Client: A tyrosine on the target, the Mn/Fe superoxide dismutase of Porphyromonas gingivalis, meets both helix 2 and helix 4 of my 85-residue minibinder.

Target: MTHELISLPYAVDALAPVISKETVEFHHGKHLKTYVDNLNKLIIGTEFENADLNTIVQKSEGGIFNNAGQTLNHNLYFTQFRPGKGGAPKGKLGEAIDKQFGSFEKFKEEFNTAGTTLFGSGWVWLASDANGKLSIEKEPNAGNPVRKGLNPLLGFDVWEHAYYLTYQNRRADHLKDLWSIVDWDIVESRY

Starting binder: QLLSVDEIKHRLEEADAAKNYQEAVAAMRALEELVRKSGVGFSEAKALLKQIPSLDNFSEDDQQVLEVHAAIWDDYVEYYERKRR

Predicted complex (target, then binder):
Amino acid sequence: MTHELISLPYAVDALAPVISKETVEFHHGKHLKTYVDNLNKLIIGTEFENADLNTIVQKSEGGIFNNAGQTLNHNLYFTQFRPGKGGAPKGKLGEAIDKQFGSFEKFKEEFNTAGTTLFGSGWVWLASDANGKLSIEKEPNAGNPVRKGLNPLLGFDVWEHAYYLTYQNRRADHLKDLWSIVDWDIVESRY
Amino acid sequence: QLLSVDEIKHRLEEADAAKNYQEAVAAMRALEELVRKSGVGFSEAKALLKQIPSLDNFSEDDQQVLEVHAAIWDDYVEYYERKRR
Repeated sequence: MTHELISLPYAVDALAPVISKETVEFHHGKHLKTYVDNLNKLIIGTEFENADLNTIVQKSEGGIFNNAGQTLNHNLYFTQFRPGKGGAPKGKLGEAIDKQFGSFEKFKEEFNTAGTTLFGSGWVWLASDANGKLSIEKEPNAGNPVRKGLNPLLGFDVWEHAYYLTYQNRRADHLKDLWSIVDWDIVESRY
Repeated sequence: QLLSVDEIKHRLEEADAAKNYQEAVAAMRALEELVRKSGVGFSEAKALLKQIPSLDNFSEDDQQVLEVHAAIWDDYVEYYERKRR
């Protein structure tokens, strides 16, 4: 199976100023492309040569996992945003967030705290279990909740390639600003 | 306080000897910050970043992640060099 670099569902400058044109060009055009190219090279002649991306992330190790995990993470990341979106979830996901976290605002505070306290590079995820119970998952490096049997709903990238060009060391400001471009219809569809 | 290229190289060597992945990443960050704020040392920074994936004391898994970090910072050094024009 040949994995492909996803096409962005928006222009490279559409998410500015939250995610700058230059950040998208490097992040999607160089880093995600490299993860995809490496994945395709590494799986040749292995048990994963014809496996789908979720299976590879769930079962692989080492370099195959690192490149597959980052491919899956970035595919979810880049497709969950739309210009002019933001706001709050209104459907069953919104109800679950209110019930489990007390309010959408408290949920965002907990999510951002998890992202700022993640040591090093990685991802913070909102995920659900088979019963629809929500959790906030701190995943170092290339980690993704699918390895824990969880369904990833919303992920914020805290690798410095996601924010350093605009925010330098200000990870907290990156996380705070991302909420204004989340498309909650897309995130809800993953629930 | 900005570190010199030589100071940053020394910190990378110490992180390598100690197998301290996080200190290696911190040194790469300090290198990018030096280039961004001072506008000098672009060729030295690029050369140093290209050597980082070959650090001998890290595990193969840590070397792969360091390679990704080195590539990230090399892109940012290149960006600041172009923007300096």

Consultant: That is target Y164. Every structure and outcome here is a computed prediction, not a laboratory measurement.

Client: Binder Y80, in helix 4, rests on target L165. Say we engineer in Y80I: predicted gain, loss, or no real change?

Consultant: A large loss. The mutant has no reliable placement, perhaps because the shorter, branched isoleucine cannot match the ring's reach.

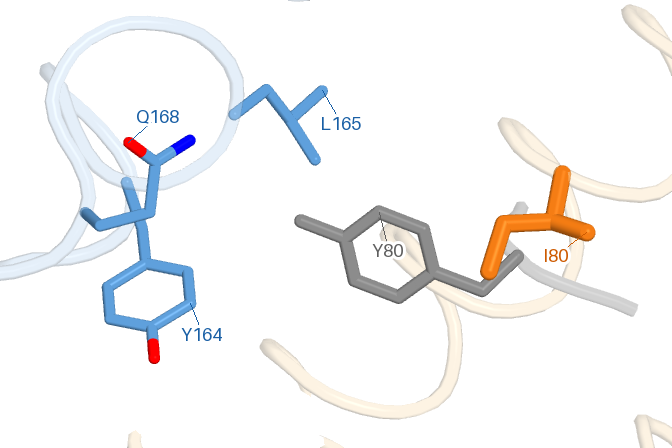
Y80I near target Y164, L165 and Q168, with the old side chain gray, the new one orange and target residues blue. In every panel, a dashed line is a polar contact in that particular model; the text counts only contacts that most of the models share.

Client: Q64, in helix 4, hydrogen-bonds to target N66. Is predicted binding lower or higher after Q64N?

Consultant: Much lower, with no dependable pose. Asparagine keeps the amide but is a carbon shorter, so it may fall short of its partner.

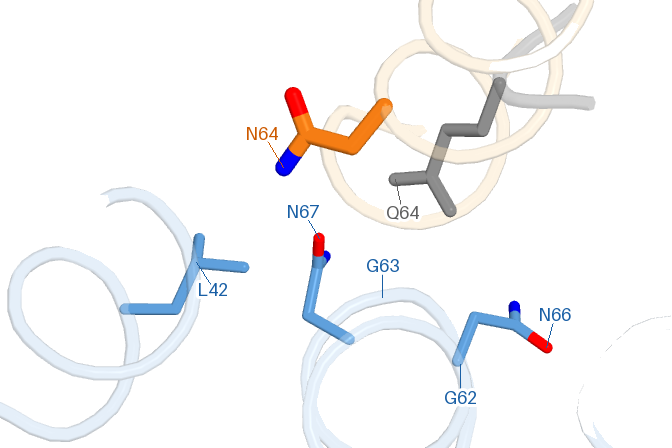
Q64N near target G63, N66 and N67.

Client: E32, in helix 2, lies against target Y164. Is E32F bad news for modelled binding?

Consultant: Probably, yes. Phenylalanine still meets Y164, as binder E33 now does, but binder V68 loses target Y35 and binder I72 loses target H31 and W159. Binder R29 also nears the like-charged target R171. Those indirect changes may explain the cost.

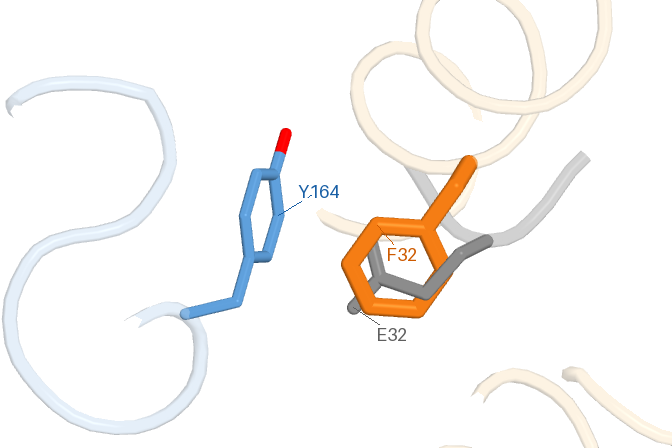
E32F beside target Y164.

Client: In helix 4, E67 has no stable partner, V68 touches target Y35 and W159, and Y76 touches target H161, Y164 and L165. Is E32F/E67A/V68I/Y76D a better predicted binder than the start?

Consultant: No, far poorer, and its placement is uncertain. Putting a charge where a ring packs could be costly, but the replacements cannot be separated.

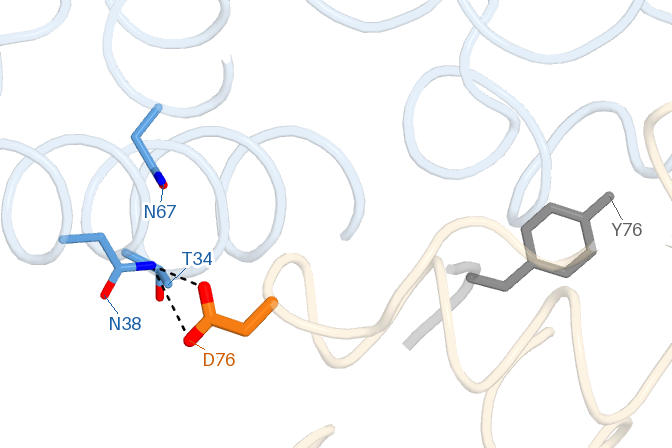
Y76D, with the old binder overlaid on the new pose, near target T34, N38 and N67.

Client: Q63, in helix 4, makes no lasting target contact. Would Q63M be expected to bind less well?

Consultant: No, better, and it becomes the working design. Methionine makes no lasting contact either, so the contacts leave this unexplained.

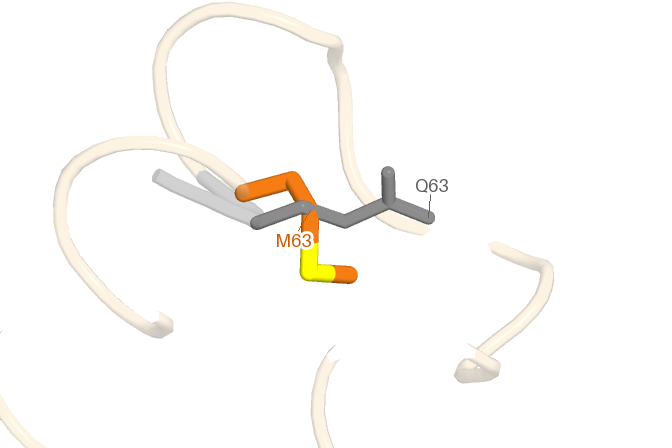
Q63M, with no target residue close enough to draw.

Client: Binder E32 now touches and hydrogen-bonds to target Y164. Say we introduce E32Y: what is the prediction?

Consultant: A gain, and it is carried forward. Tyrosine lies against Y164, and binder E33 picks up packing and a hydrogen bond there, while binder R36 and Y76 let go of it. Phenylalanine also recruits E33, so the difference may lie in the hydroxyl or the M63 background.

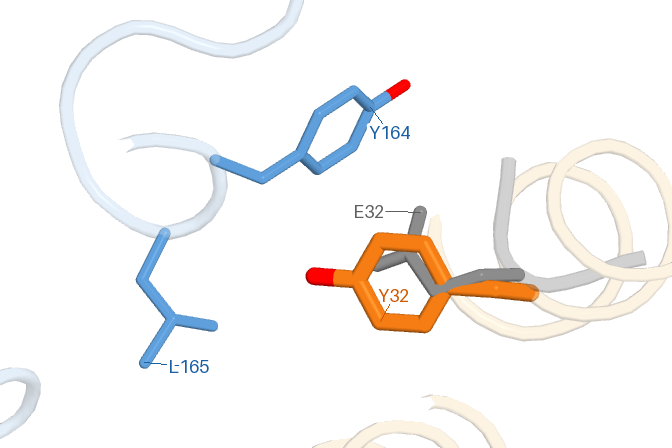
E32Y beside target Y164 and L165.

Client: Y79, in helix 4, covers target E22 and F26. Is computed binding lower or higher after Y79H?

Consultant: Far lower, with no trustworthy pose. The smaller, more polar histidine probably covers that patch poorly.

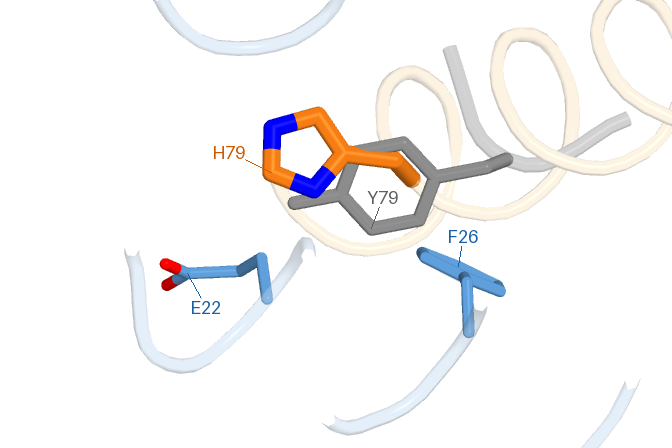
Y79H beside target E22 and F26.

Client: Binder V68 sits against target Y35 and W159. Frankly, is V68T bad news?

Consultant: Predicted binding probably suffers. Threonine keeps both contacts, but binder V65 loses target N141 and binder Y76 loses target H31. A hydroxyl on such a short side chain may lack a partner beside those rings.

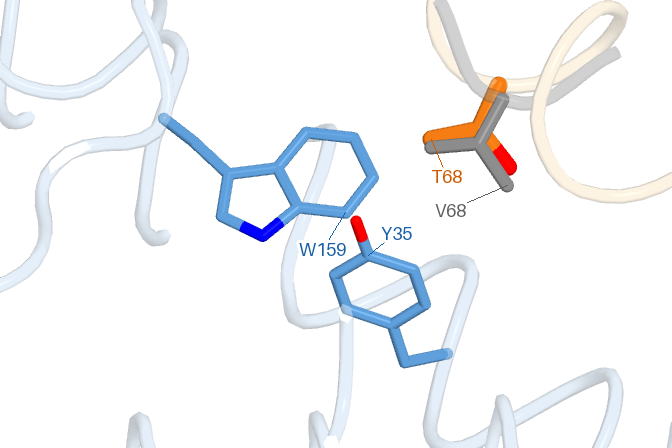
V68T beside target Y35 and W159.

Client: Is E13Q/V68Q/Y76F/Y80E predicted to beat the working design? Binder E13, in helix 1, and Y80 currently lack stable contacts. V68 meets the same rings, while Y76 touches target F26, H31, H161 and L165 and hydrogen-bonds to the H161 backbone.

Consultant: No, it is far poorer. Binder Q68 adds hydrogen bonds to target Y35, N66 and Q70, but the pose shifts. Binder R29 gives up its salt bridge with target E160 and moves onto target F119, which binder Q22 leaves. That rearrangement may outweigh the new bonds, though no single replacement can be blamed.

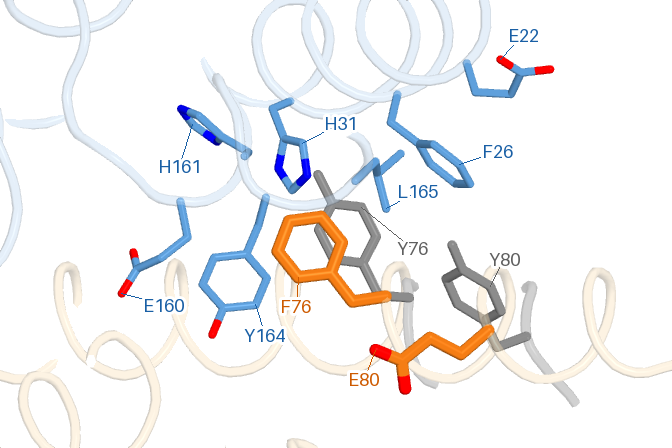
Y76F/Y80E near target F26, H161, Y164 and L165.

Client: Y21, in helix 2, hydrogen-bonds to target N141. Would Y21Q be expected to bind less well?

Consultant: Yes, much less well, with no settled placement. Glutamine can form hydrogen bonds but may lack tyrosine's reach and rigidity.

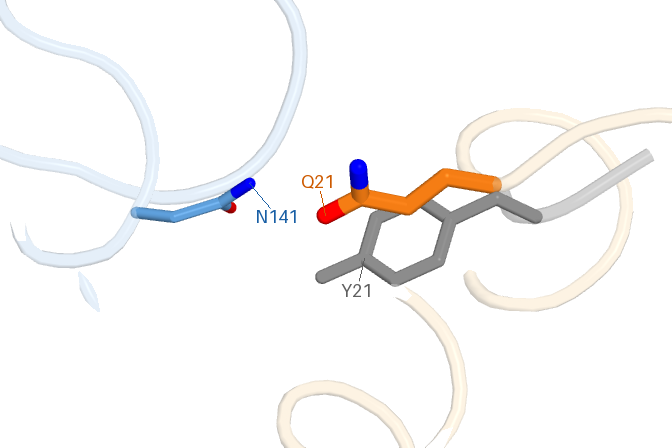
Y21Q beside target N141.

Client: Say we make Y76F alone, removing the hydroxyl that bonds to the target H161 backbone. Gain, loss, or no real change?

Consultant: No real change is predicted, so the working design keeps Y76. Phenylalanine nestles against target E160, H161, Y164 and L165, suggesting that the ring matters more than the hydrogen bond.

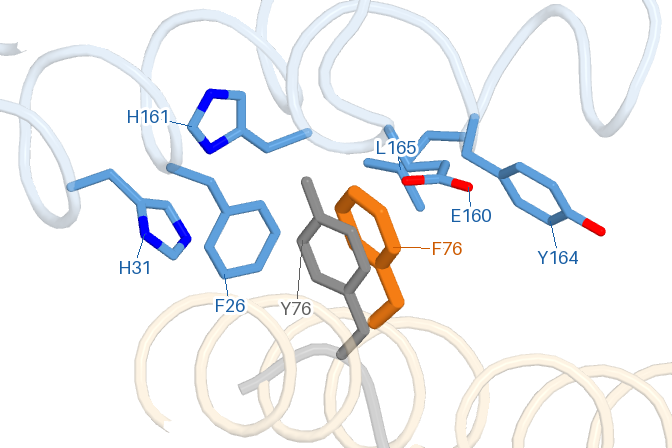
Y76F among target E160, H161, Y164 and L165.

Client: In helix 2, Y21 bonds to target N141, Q22 touches target F119, and E33 bonds to target Y164. D61, in helix 4, grazes target G62. Is modelled binding lower or higher after Y21Q/Q22F/E33F/D61T?

Consultant: Much lower, and no convincing pose emerges. Y21Q is damaging alone and could account for this, leaving the others hard to judge.

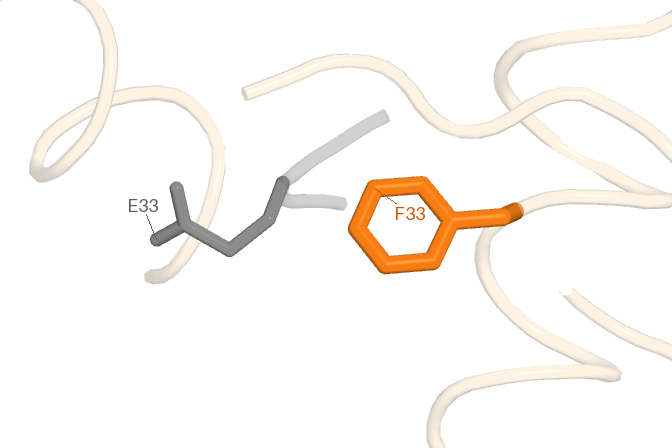
E33F, with the old binder overlaid on the new pose and no target residue close enough to draw.

Client: Binder R29 pairs with target E160 and, like binder Y32, leans on target Y164. Binder D61 and Y76 sit as before. Is R29A/Y32I/D61N/Y76I bad news?

Consultant: Yes, predicted binding suffers badly, and the placement is unreliable. Removing a salt bridge and both rings plausibly strips away too much, though their shares are unknown.

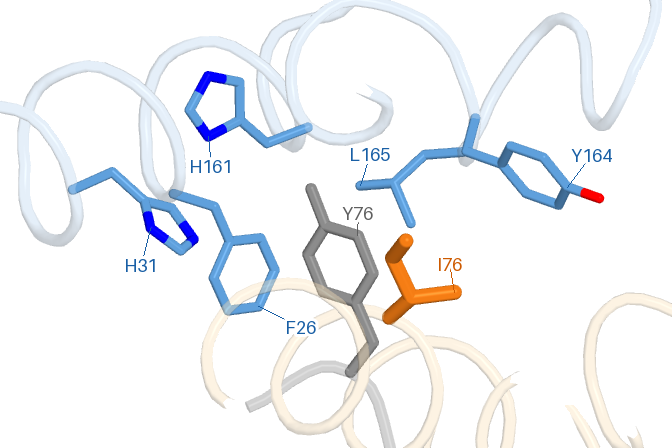
Y76I among target F26, H31, H161, Y164 and L165.

Client: Is E33D/E60P/V68Q/Y76F a better predicted binder than the working design? Binder E60 has no stable partner. E33 meets target Y164, V68 target Y35 and W159, and Y76 the pocket around target H161.

Consultant: Yes, it is better, and all four carry forward. Binder D33 keeps its hold on target Y164, Q68 keeps the aromatic contacts and bonds to target N66, and F76 touches target F26, H161 and L165. Binder R36 gains target Q168, while binder H69 loses its bond to target S121. Glutamine's reach may help, and proline may steady the start of helix 4, but neither is isolated. V68Q/Y76F also appears in a far poorer mutant, so context seems to matter.

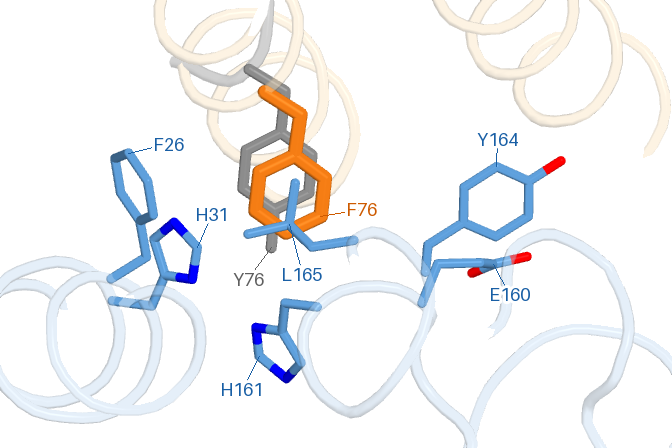
Y76F among target F26, H161 and L165.

Client: A71, in helix 4, has no regular target partner. Would A71R be expected to bind less well?

Consultant: No, about as well, so A71 stays. Arginine bonds to target T34, and binder Q68 to target Y35 and Q70. However, binder R82 nears the like-charged target K30, binder D75 loses packing on K30, and binder Y79 leaves target L165. These changes may cancel.

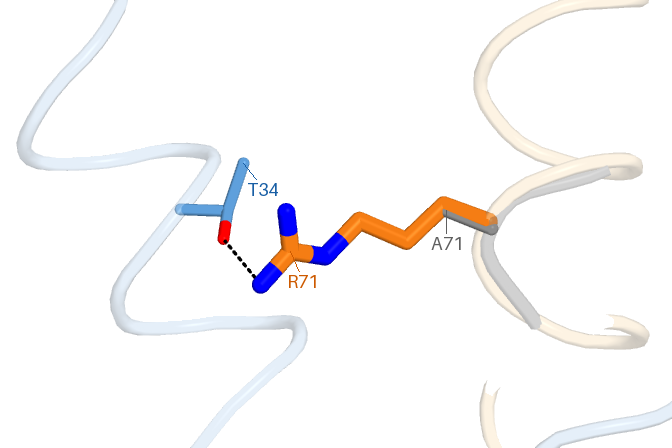
A71R beside target T34.

Client: Binder F76 rests on target F26, H161 and L165. Say we restore the hydroxyl with F76Y: predicted gain, loss, or neither?

Consultant: A loss. The bond to the target H161 backbone returns, as does binder H69's to target S121. But binder D75 loses its bond to target H31 and its packing on target K30, and binder Y79 loses target L165. Tyrosine touches H31 and may crowd D75 in this background, although the two rings are on par in the earlier one.

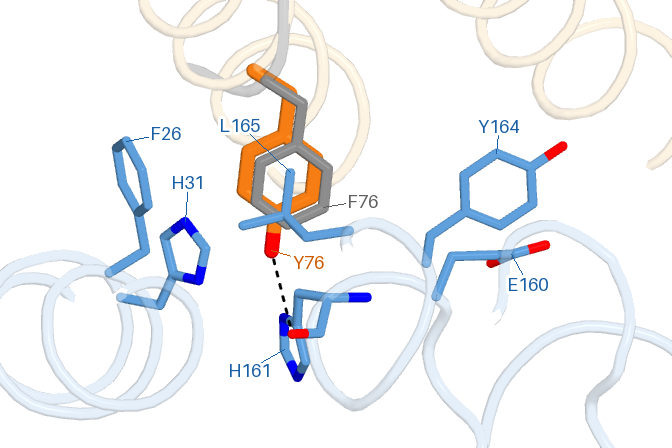
F76Y among target F26, H31, H161 and L165.

Client: Which design comes out best overall?

Consultant: The one carrying E32Y/E33D/E60P/Q63M/V68Q/Y76F, predicted to bind far better than the start, with a confidently modelled interface.

Final binder: QLLSVDEIKHRLEEADAAKNYQEAVAAMRALYDLVRKSGVGFSEAKALLKQIPSLDNFSPDDMQVLEQHAAIWDDFVEYYERKRR

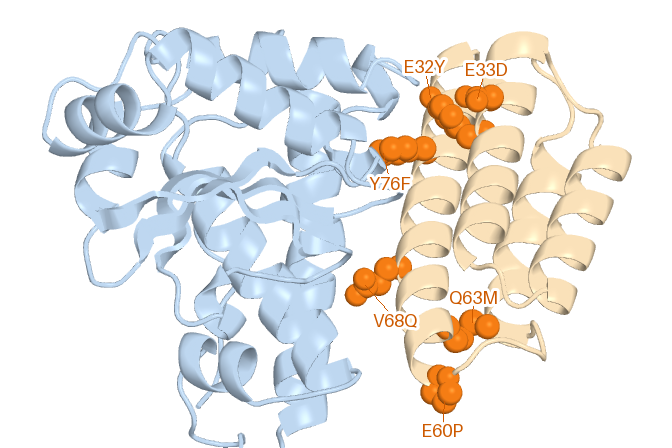
The final complex, with the target pale blue, the binder pale orange and side chains that differ from the start as orange spheres.

Client: What does this target want from a binder?

Consultant: The predictions favor aromatic packing edged with well-placed polar groups. On binder helix 4, I72 and W73 supply hydrophobic bulk around target W159 to Y164, and F76 and Y79 cover target F26 and L165. Binder Q68 lies against target Y35 and W159 while reaching N66, and binder D75 pairs with target K30. On helix 2, R29, Y32 and D33 surround target Y164, R29 pairs with target E160, and Y21 reaches target N141. Methionine is favored at binder position 63 despite having no stable contact.

They disfavor smaller side chains at binder positions 21, 64, 79 and 80, and probably phenylalanine at 32 or threonine at 68. They also lean toward keeping a ring at 76, though its removal appears only in combinations. An added hydrogen bond is not favored when it costs existing packing or a salt bridge.